Researcher: The target is the plasmid stabilization protein from an unclassified Devosia species.
Target sequence: MTKRAVLLAPRAEADLDRIALWIAEQGAPMTALEYVGRIRRFLASLDEFPERGRDYGAFRTGLRIVSFERRVVIAIVVRASRVEVQRVFSGGQDWRRAMRLHEDD
Starting nanobody, numbered sequentially along the chain like the target: QVQLQESGGGLVQAGGSLRLSCAASGSIISIYDMGWYRQAPGKLRELVAAILSSGSINYADSVKGRFTISRDNAKNTVYLQMNSLKAEDTAVYYCNADNPAKFNGPQYWGQGTQVTVSS

Predicted complex (target, then binder):
Amino acid sequence: MTKRAVLLAPRAEADLDRIALWIAEQGAPMTALEYVGRIRRFLASLDEFPERGRDYGAFRTGLRIVSFERRVVIAIVVRASRVEVQRVFSGGQDWRRAMRLHEDD
Amino acid sequence: QVQLQESGGGLVQAGGSLRLSCAASGSIISIYDMGWYRQAPGKLRELVAAILSSGSINYADSVKGRFTISRDNAKNTVYLQMNSLKAEDTAVYYCNADNPAKFNGPQYWGQGTQVTVSS
Repeated sequence: MTKRAVLLAPRAEADLDRIALWIAEQGAPMTALEYVGRIRRFLASLDEFPERGRDYGAFRTGLRIVSFERRVVIAIVVRASRVEVQRVFSGGQDWRRAMRLHEDD
Repeated sequence: QVQLQESGGGLVQAGGSLRLSCAASGSIISIYDMGWYRQAPGKLRELVAAILSSGSINYADSVKGRFTISRDNAKNTVYLQMNSLKAEDTAVYYCNADNPAKFNGPQYWGQGTQVTVSS
């Protein structure tokens, strides 16, 4: 079992901000902070269990797609020393297209 | 920009040993996390062993106690000593270099060397 540092891309940080903003705009700003906090704690847990989720290594070595509470899709790349969080997508987003995980080049 | 060349693969009987080498050029390996990955037919590539730039070493559970990774900085080469080989170790073995200082940076791979363990 290899423990790894968990790092967030600037784009993944922006994704989290956008989720928080969307929830706050629905009239629940305290809920937004609490939910993003739960997402961040989940991301931190990937240091021990990076093998969660679906393996998309055929498209990019180490790429995995992980779901959080069936509502948030997280794209990570697992490396020998670290887990790199690429994106955090909310429900309804076409994450396959955004990650270019379609069959044509 | 590092170029990696694996060698040492081949056919060996179960219980036997092989030593893989990964010679690097174009950059010094001490700044990289160096690793051996393997891919068996119909399976995804998996990490086997890594020697990090920090000096830390990690092994997959399936190879602990049988495989040893090491690094010779003077020769710019990484080794994988594989003992007590099993049929399940049959795969193409790839050397990998990854700069841990760069988020989303490129990884460098060798061409692979075939290891076949007969029972």
Both the structures and the outcomes are computed, not measured: each change in binding reflects how a structure prediction model scores that variant's interface.

Researcher: Round one pairs N58G in CDR2 with F103L in CDR3. What do the old residues touch?

Modeller: The binder's N58 rests against the target's T2. F103 sits among L7, L8, A9 and E84 of the target, a mostly greasy patch. The pair brings a large predicted loss, so the starting design remains the baseline. The model no longer places either new residue reliably. Glycine has no side chain to offer T2, and leucine lacks the aromatic ring, so both may contribute; the round can't separate them.

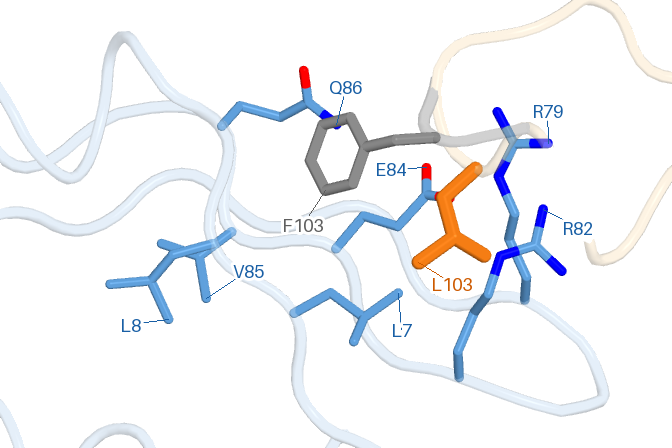
F103L in orange over the old side chain in gray, laid onto the earlier design's pose, with target residues including L7, L8 and E84 in blue. Here and below, any dashes link polar atoms that lie close in one sampled model; the text counts only contacts that most of the models share.

Researcher: Next is L52V/F103W. One shortens a CDR2 side chain, the other enlarges the CDR3 aromatic.

Modeller: L52 lies against the target's A80 and S81, while F103 fills the L7, L8, A9 and E84 patch. The calculation strongly disfavors the double replacement, and the baseline stands. Neither V52 nor W103 keeps a dependable position. Tryptophan may be too bulky for the space phenylalanine occupies, but valine's share is unknown while the two travel together.

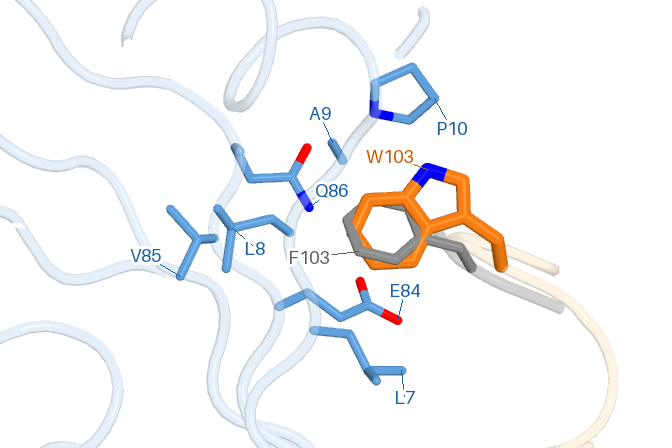
F103W beside target residues including L7, L8, A9 and E84.

Researcher: Then D33W, a single replacement in CDR1. What does the aspartate do?

Modeller: It hydrogen-bonds to the target's S81 and forms a salt bridge with R82. With tryptophan there, the variant ranks far worse than the baseline, which is kept. No trustworthy contacts can be read for W33. The likely reason is charge: tryptophan is large and neutral, so it cannot replace the aspartate's salt bridge to an arginine.

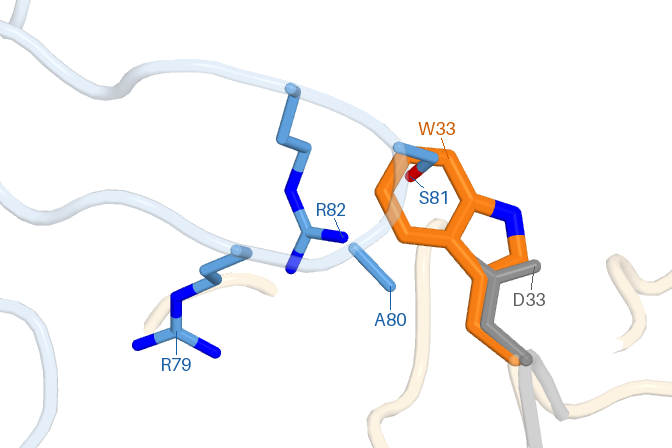
D33W laid onto the earlier design's pose, near target residues R79, A80, S81 and R82.

Researcher: Now F103W by itself, with L52 left alone.

Modeller: The starting contacts are the same: F103 against L7, L8, A9 and E84 of the target. Predicted affinity falls sharply, and the baseline is unchanged. W103 has no settled placement. This isolates the replacement: tryptophan at 103 is enough to cause a large loss without any change at 52. Size is the simplest explanation, since the side chain is still aromatic and still mostly hydrophobic.

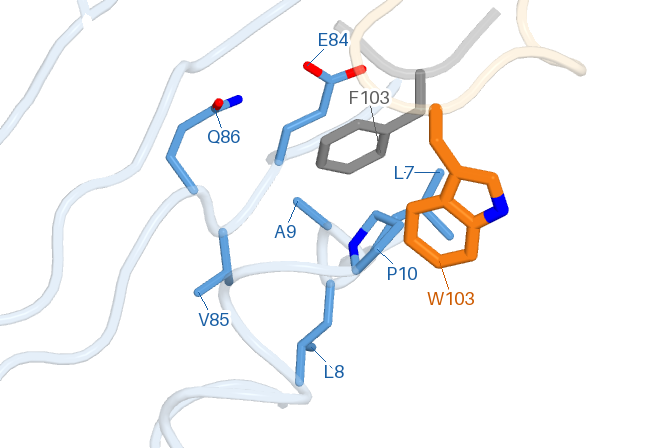
F103W as a single replacement, with target residues including L7, L8, A9 and E84.

Researcher: P100R comes next, also in CDR3. Does the proline have much of a role?

Modeller: Only a marginal one by contact: it grazes the target's S81 and R82. Yet arginine here is predicted to destabilize the complex badly, and it isn't carried forward. The model can't settle where R100 goes. A second positive charge close to the target's R82 would be expected to repel it, which may account for the loss.

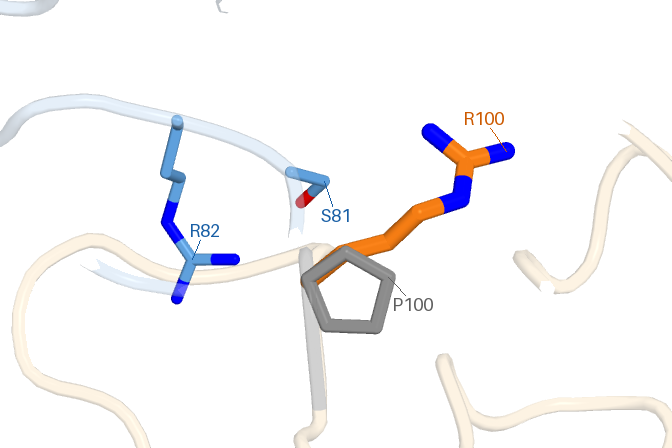
P100R near target residues S81 and R82.

Researcher: What about D98S/N104Q, two polar replacements within CDR3?

Modeller: D98 makes salt bridges with the target's R79 and R82. N104 hydrogen-bonds to R60, and its backbone also hydrogen-bonds to E84. Together the replacements rank far below the baseline, so both are dropped. Neither S98 nor Q104 is confidently positioned. Serine is uncharged and can't form a salt bridge with those arginines, a plausible cause, though the longer glutamine may also do harm.

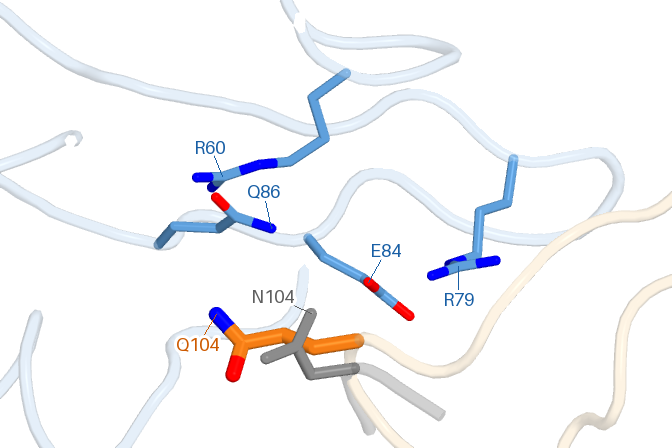
N104Q with target residues R60, R79, E84 and Q86.

Researcher: G105R/Q107P is the following round, still in CDR3.

Modeller: The backbone of G105 hydrogen-bonds to the target's R79, and Q107 lies at the edge of T61 and R79. The outcome is a steep predicted loss, leaving the baseline as it was. Both new residues lack a reliable pose. R105 would put positive charge beside a target arginine, which is probably unfavorable; proline's effect at 107 can't be told apart from it.

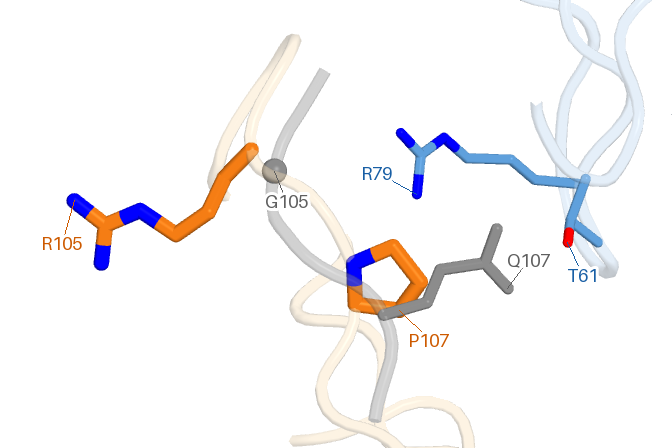
G105R and Q107P near target residues T61 and R79.

Researcher: P100L/F103Y next. Tyrosine at least keeps the ring.

Modeller: It does, and adds a hydroxyl. P100 skims S81 and R82 on the target, and F103 packs into the L7, L8, A9 and E84 patch. Even so, the calculation heavily disfavors the pair, and the baseline holds. Contacts for L100 and Y103 can't be assigned. The added polar group may sit poorly among the target's leucines, but L100 could equally be to blame.

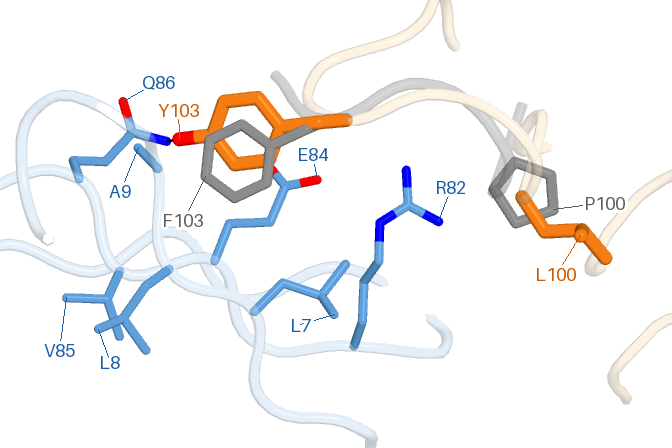
F103Y and P100L near target residues including L7, L8, A9, S81's neighbor R82 and E84.

Researcher: And glutamine at both of those positions, P100Q/F103Q?

Modeller: The old contacts are the ones just described: light touches from P100, hydrophobic packing from F103. Predicted affinity drops a long way, and neither glutamine is kept. The model gives no firm placement for either. At 103, a polar, non-aromatic chain is a poor chemical match for L7 and L8, the likeliest reason, though Q100 isn't cleared.

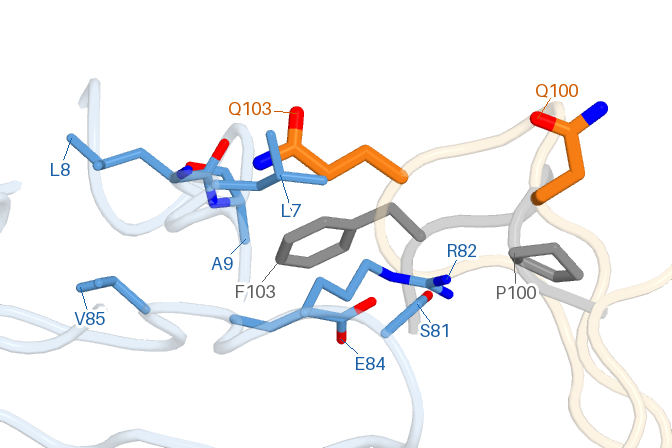
F103Q and P100Q with target residues including L7, L8, A9, S81 and R82.

Researcher: D33N/P100Q returns to CDR1. Asparagine is close to aspartate in size.

Modeller: Close in size, but neutral. D33 has its hydrogen bond to the target's S81 and its salt bridge with R82; P100 makes slight contact with the same two residues. This version ranks far worse, and the baseline carries on unaltered. N33 and Q100 are both left without a clear pose. Losing the negative charge opposite R82 is a reasonable explanation, but P100Q is a second suspect.

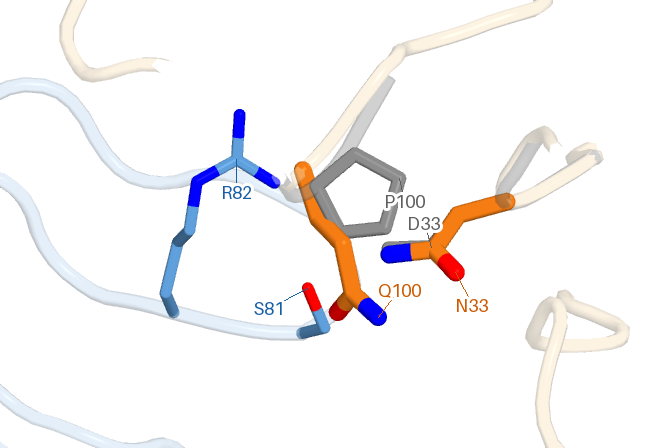
P100Q and D33N laid onto the earlier design's pose, near target residues S81 and R82.

Researcher: Now F103L/N104Y, neighbors in CDR3.

Modeller: F103 covers L7, L8, A9 and E84. N104 hydrogen-bonds to R60 through its side chain and to E84 through its backbone. The pair gives a clear predicted loss, though a milder one than the earlier rounds, and the baseline stays. L103 and Y104 again lack dependable contacts. Leucine is hydrophobic but not aromatic, so it may fill the patch less well; tyrosine's part remains unresolved.

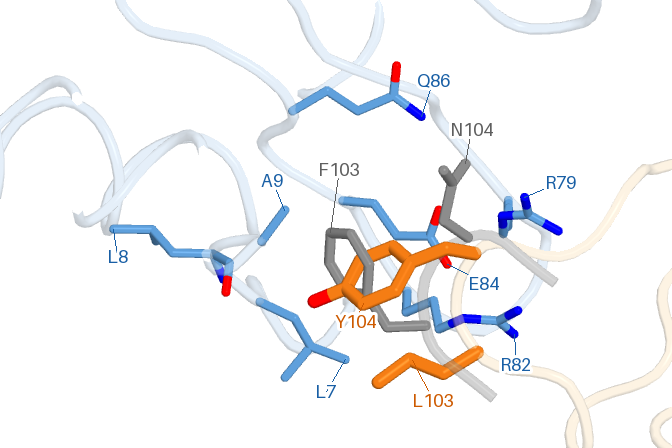
N104Y and F103L with target residues including L7, L8, R79, E84 and Q86.

Researcher: I57L/K102I swaps one residue in CDR2 and one in CDR3. Do the old ones touch the target?

Modeller: I57 has no steady contact, and K102 only brushes R82 and E84. The double replacement ranks better than the baseline and becomes the new one. L57 still has no steady contact, and I102 grazes the same two residues. Elsewhere, N58's side chain gains a hydrogen bond to the backbone of the target's A80. Removing a positive charge near R82 may help, but the round doesn't divide credit between the two.

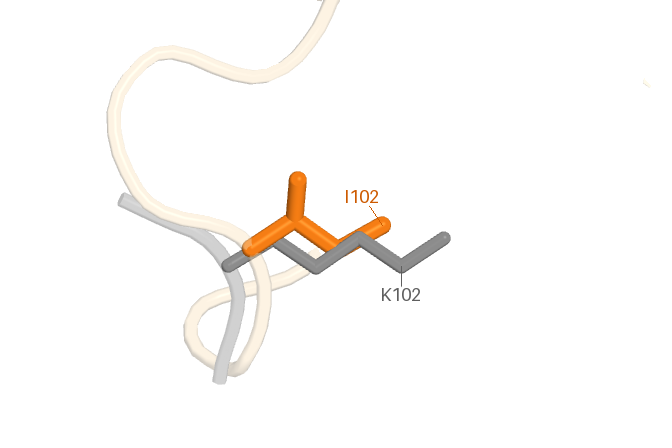
K102I in orange with the old lysine in gray; no target residue is close enough to be drawn.

Researcher: On that baseline, D98E. The charge is the same and the chain is longer.

Modeller: D98 bridges both R79 and R82 of the target. The glutamate is predicted to weaken binding, a plain loss, so D98 stays. E98 keeps R79, by packing and a salt bridge, and hydrogen-bonds to the backbone of A80, but its bridge to R82 is gone. The backbones of P100 and I102 gain hydrogen bonds to R82, while D33 loses its salt bridge there and L47 its packing on A80. The extra length probably upsets an arrangement that suits aspartate.

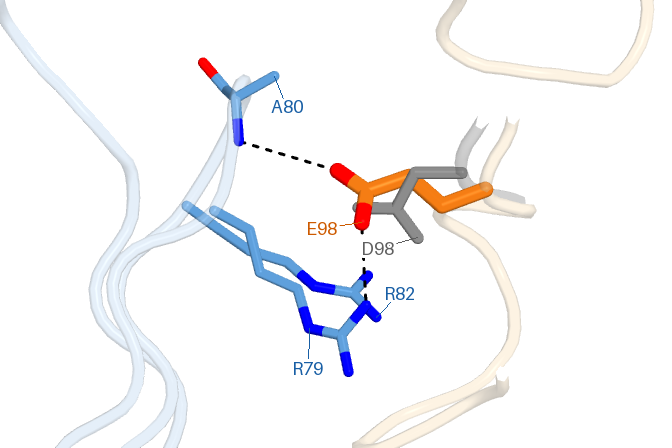
D98E with target residues R79, A80 and R82.

Researcher: S56D/Y59F is next, both in CDR2.

Modeller: Neither S56 nor Y59 has a steady contact with the target. The pair is favored by the calculation and joins the baseline. D56 and F59 don't touch the target steadily either. The one listed gain is nearby: L57's backbone now hydrogen-bonds to T2 of the target. That may be part of the benefit, but the contacts don't show how these replacements produce it, or which one matters.

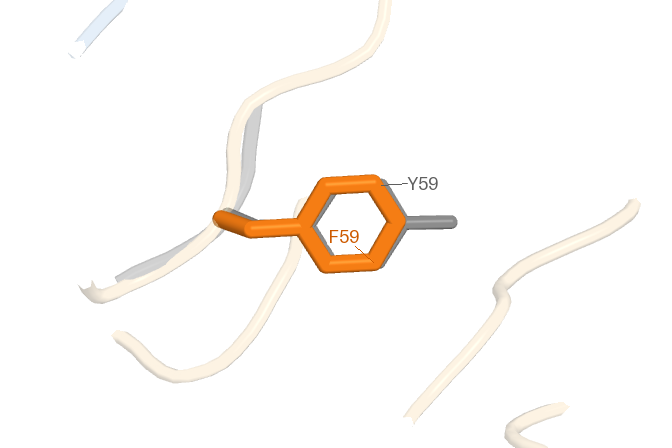
Y59F in orange with the old tyrosine in gray; no target residue is close enough to be drawn.

Researcher: Q107H, alone this time?

Modeller: Yes. Q107 sits lightly against the target's T61 and R79. Histidine is predicted to stabilize the complex, and the baseline now includes it. H107 packs on T61, a firmer contact than glutamine has. Its aromatic ring likely offers more surface to pack there, and as a single replacement it earns the credit itself.

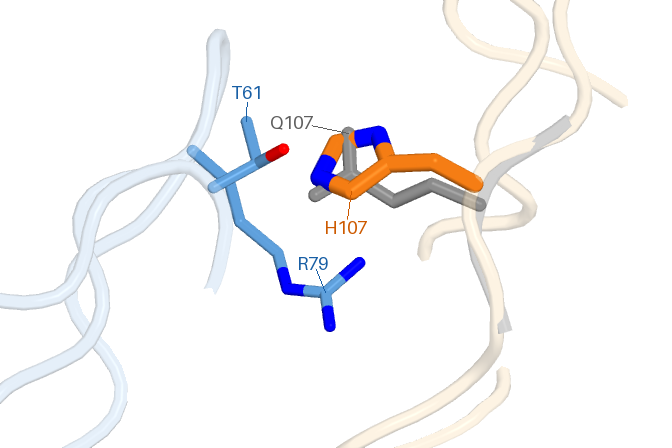
Q107H with target residues T61 and R79.

Researcher: Then D98Y/P100S.

Modeller: D98 packs on R79 and bridges both R79 and R82; P100 just meets S81 and R82. The combination suffers a severe predicted loss, and the baseline keeps both original residues. Y98 and S100 have no clear placement. Tyrosine lacks the negative charge that pairs with two arginines, the probable main problem, although S100 may add to it.

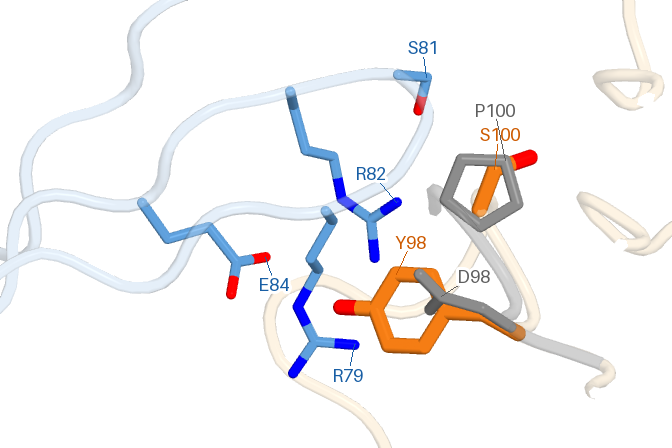
D98Y and P100S laid onto the earlier design's pose, with target residues R79, S81, R82 and E84.

Researcher: Which design is best overall, then?

Modeller: The baseline from the Q107H round. It carries I57L, K102I, S56D, Y59F and Q107H, and ranks far better than the start, with moderate confidence in its predicted interface.
Final design: QVQLQESGGGLVQAGGSLRLSCAASGSIISIYDMGWYRQAPGKLRELVAAILSSGDLNFADSVKGRFTISRDNAKNTVYLQMNSLKAEDTAVYYCNADNPAIFNGPHYWGQGTQVTVSS

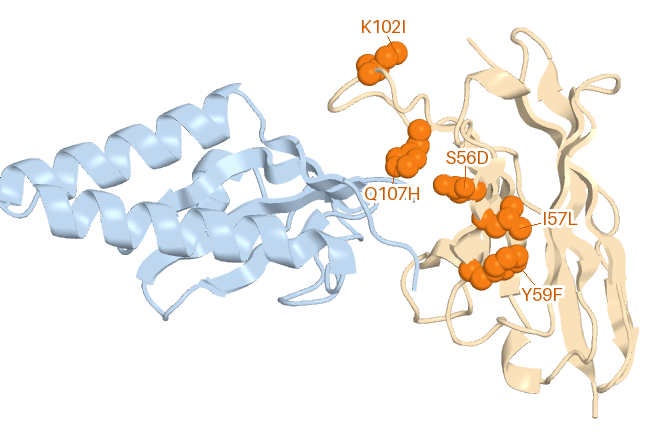
The whole final complex, target in pale blue and binder in pale orange, with the side chains that differ from the start as orange spheres.

Researcher: What does this target want from a binder?

Modeller: The predictions favor negative charge facing its arginines. Aspartate at 98 meets R79 and R82, and even glutamate loses ground there. Aspartate at 33 serves S81 and R82; tryptophan fails alone, and asparagine fails in company with P100Q.

They also favor phenylalanine at 103, against L7, L8, A9 and E84. Tryptophan fails by itself, while leucine, tyrosine and glutamine fail only in pairs, so their individual costs are less certain. At 107, histidine's packing on T61 is preferred to glutamine.

Keep N104 and G105, which hydrogen-bond to the target, and L52 and N58, which support the CDR2 side; these four are tested only in combinations, so that advice is softer. Keep P100 too: arginine there is costly alone, and no paired replacement does well, despite its slight contacts.

Avoid new positive charge near R79 and R82, and avoid oversized or polar side chains in the leucine patch. Finally, residues with little or no contact, such as 56, 57, 59 and 102, are still worth varying: both pairs of changes there are predicted to help, for reasons the contacts only partly show.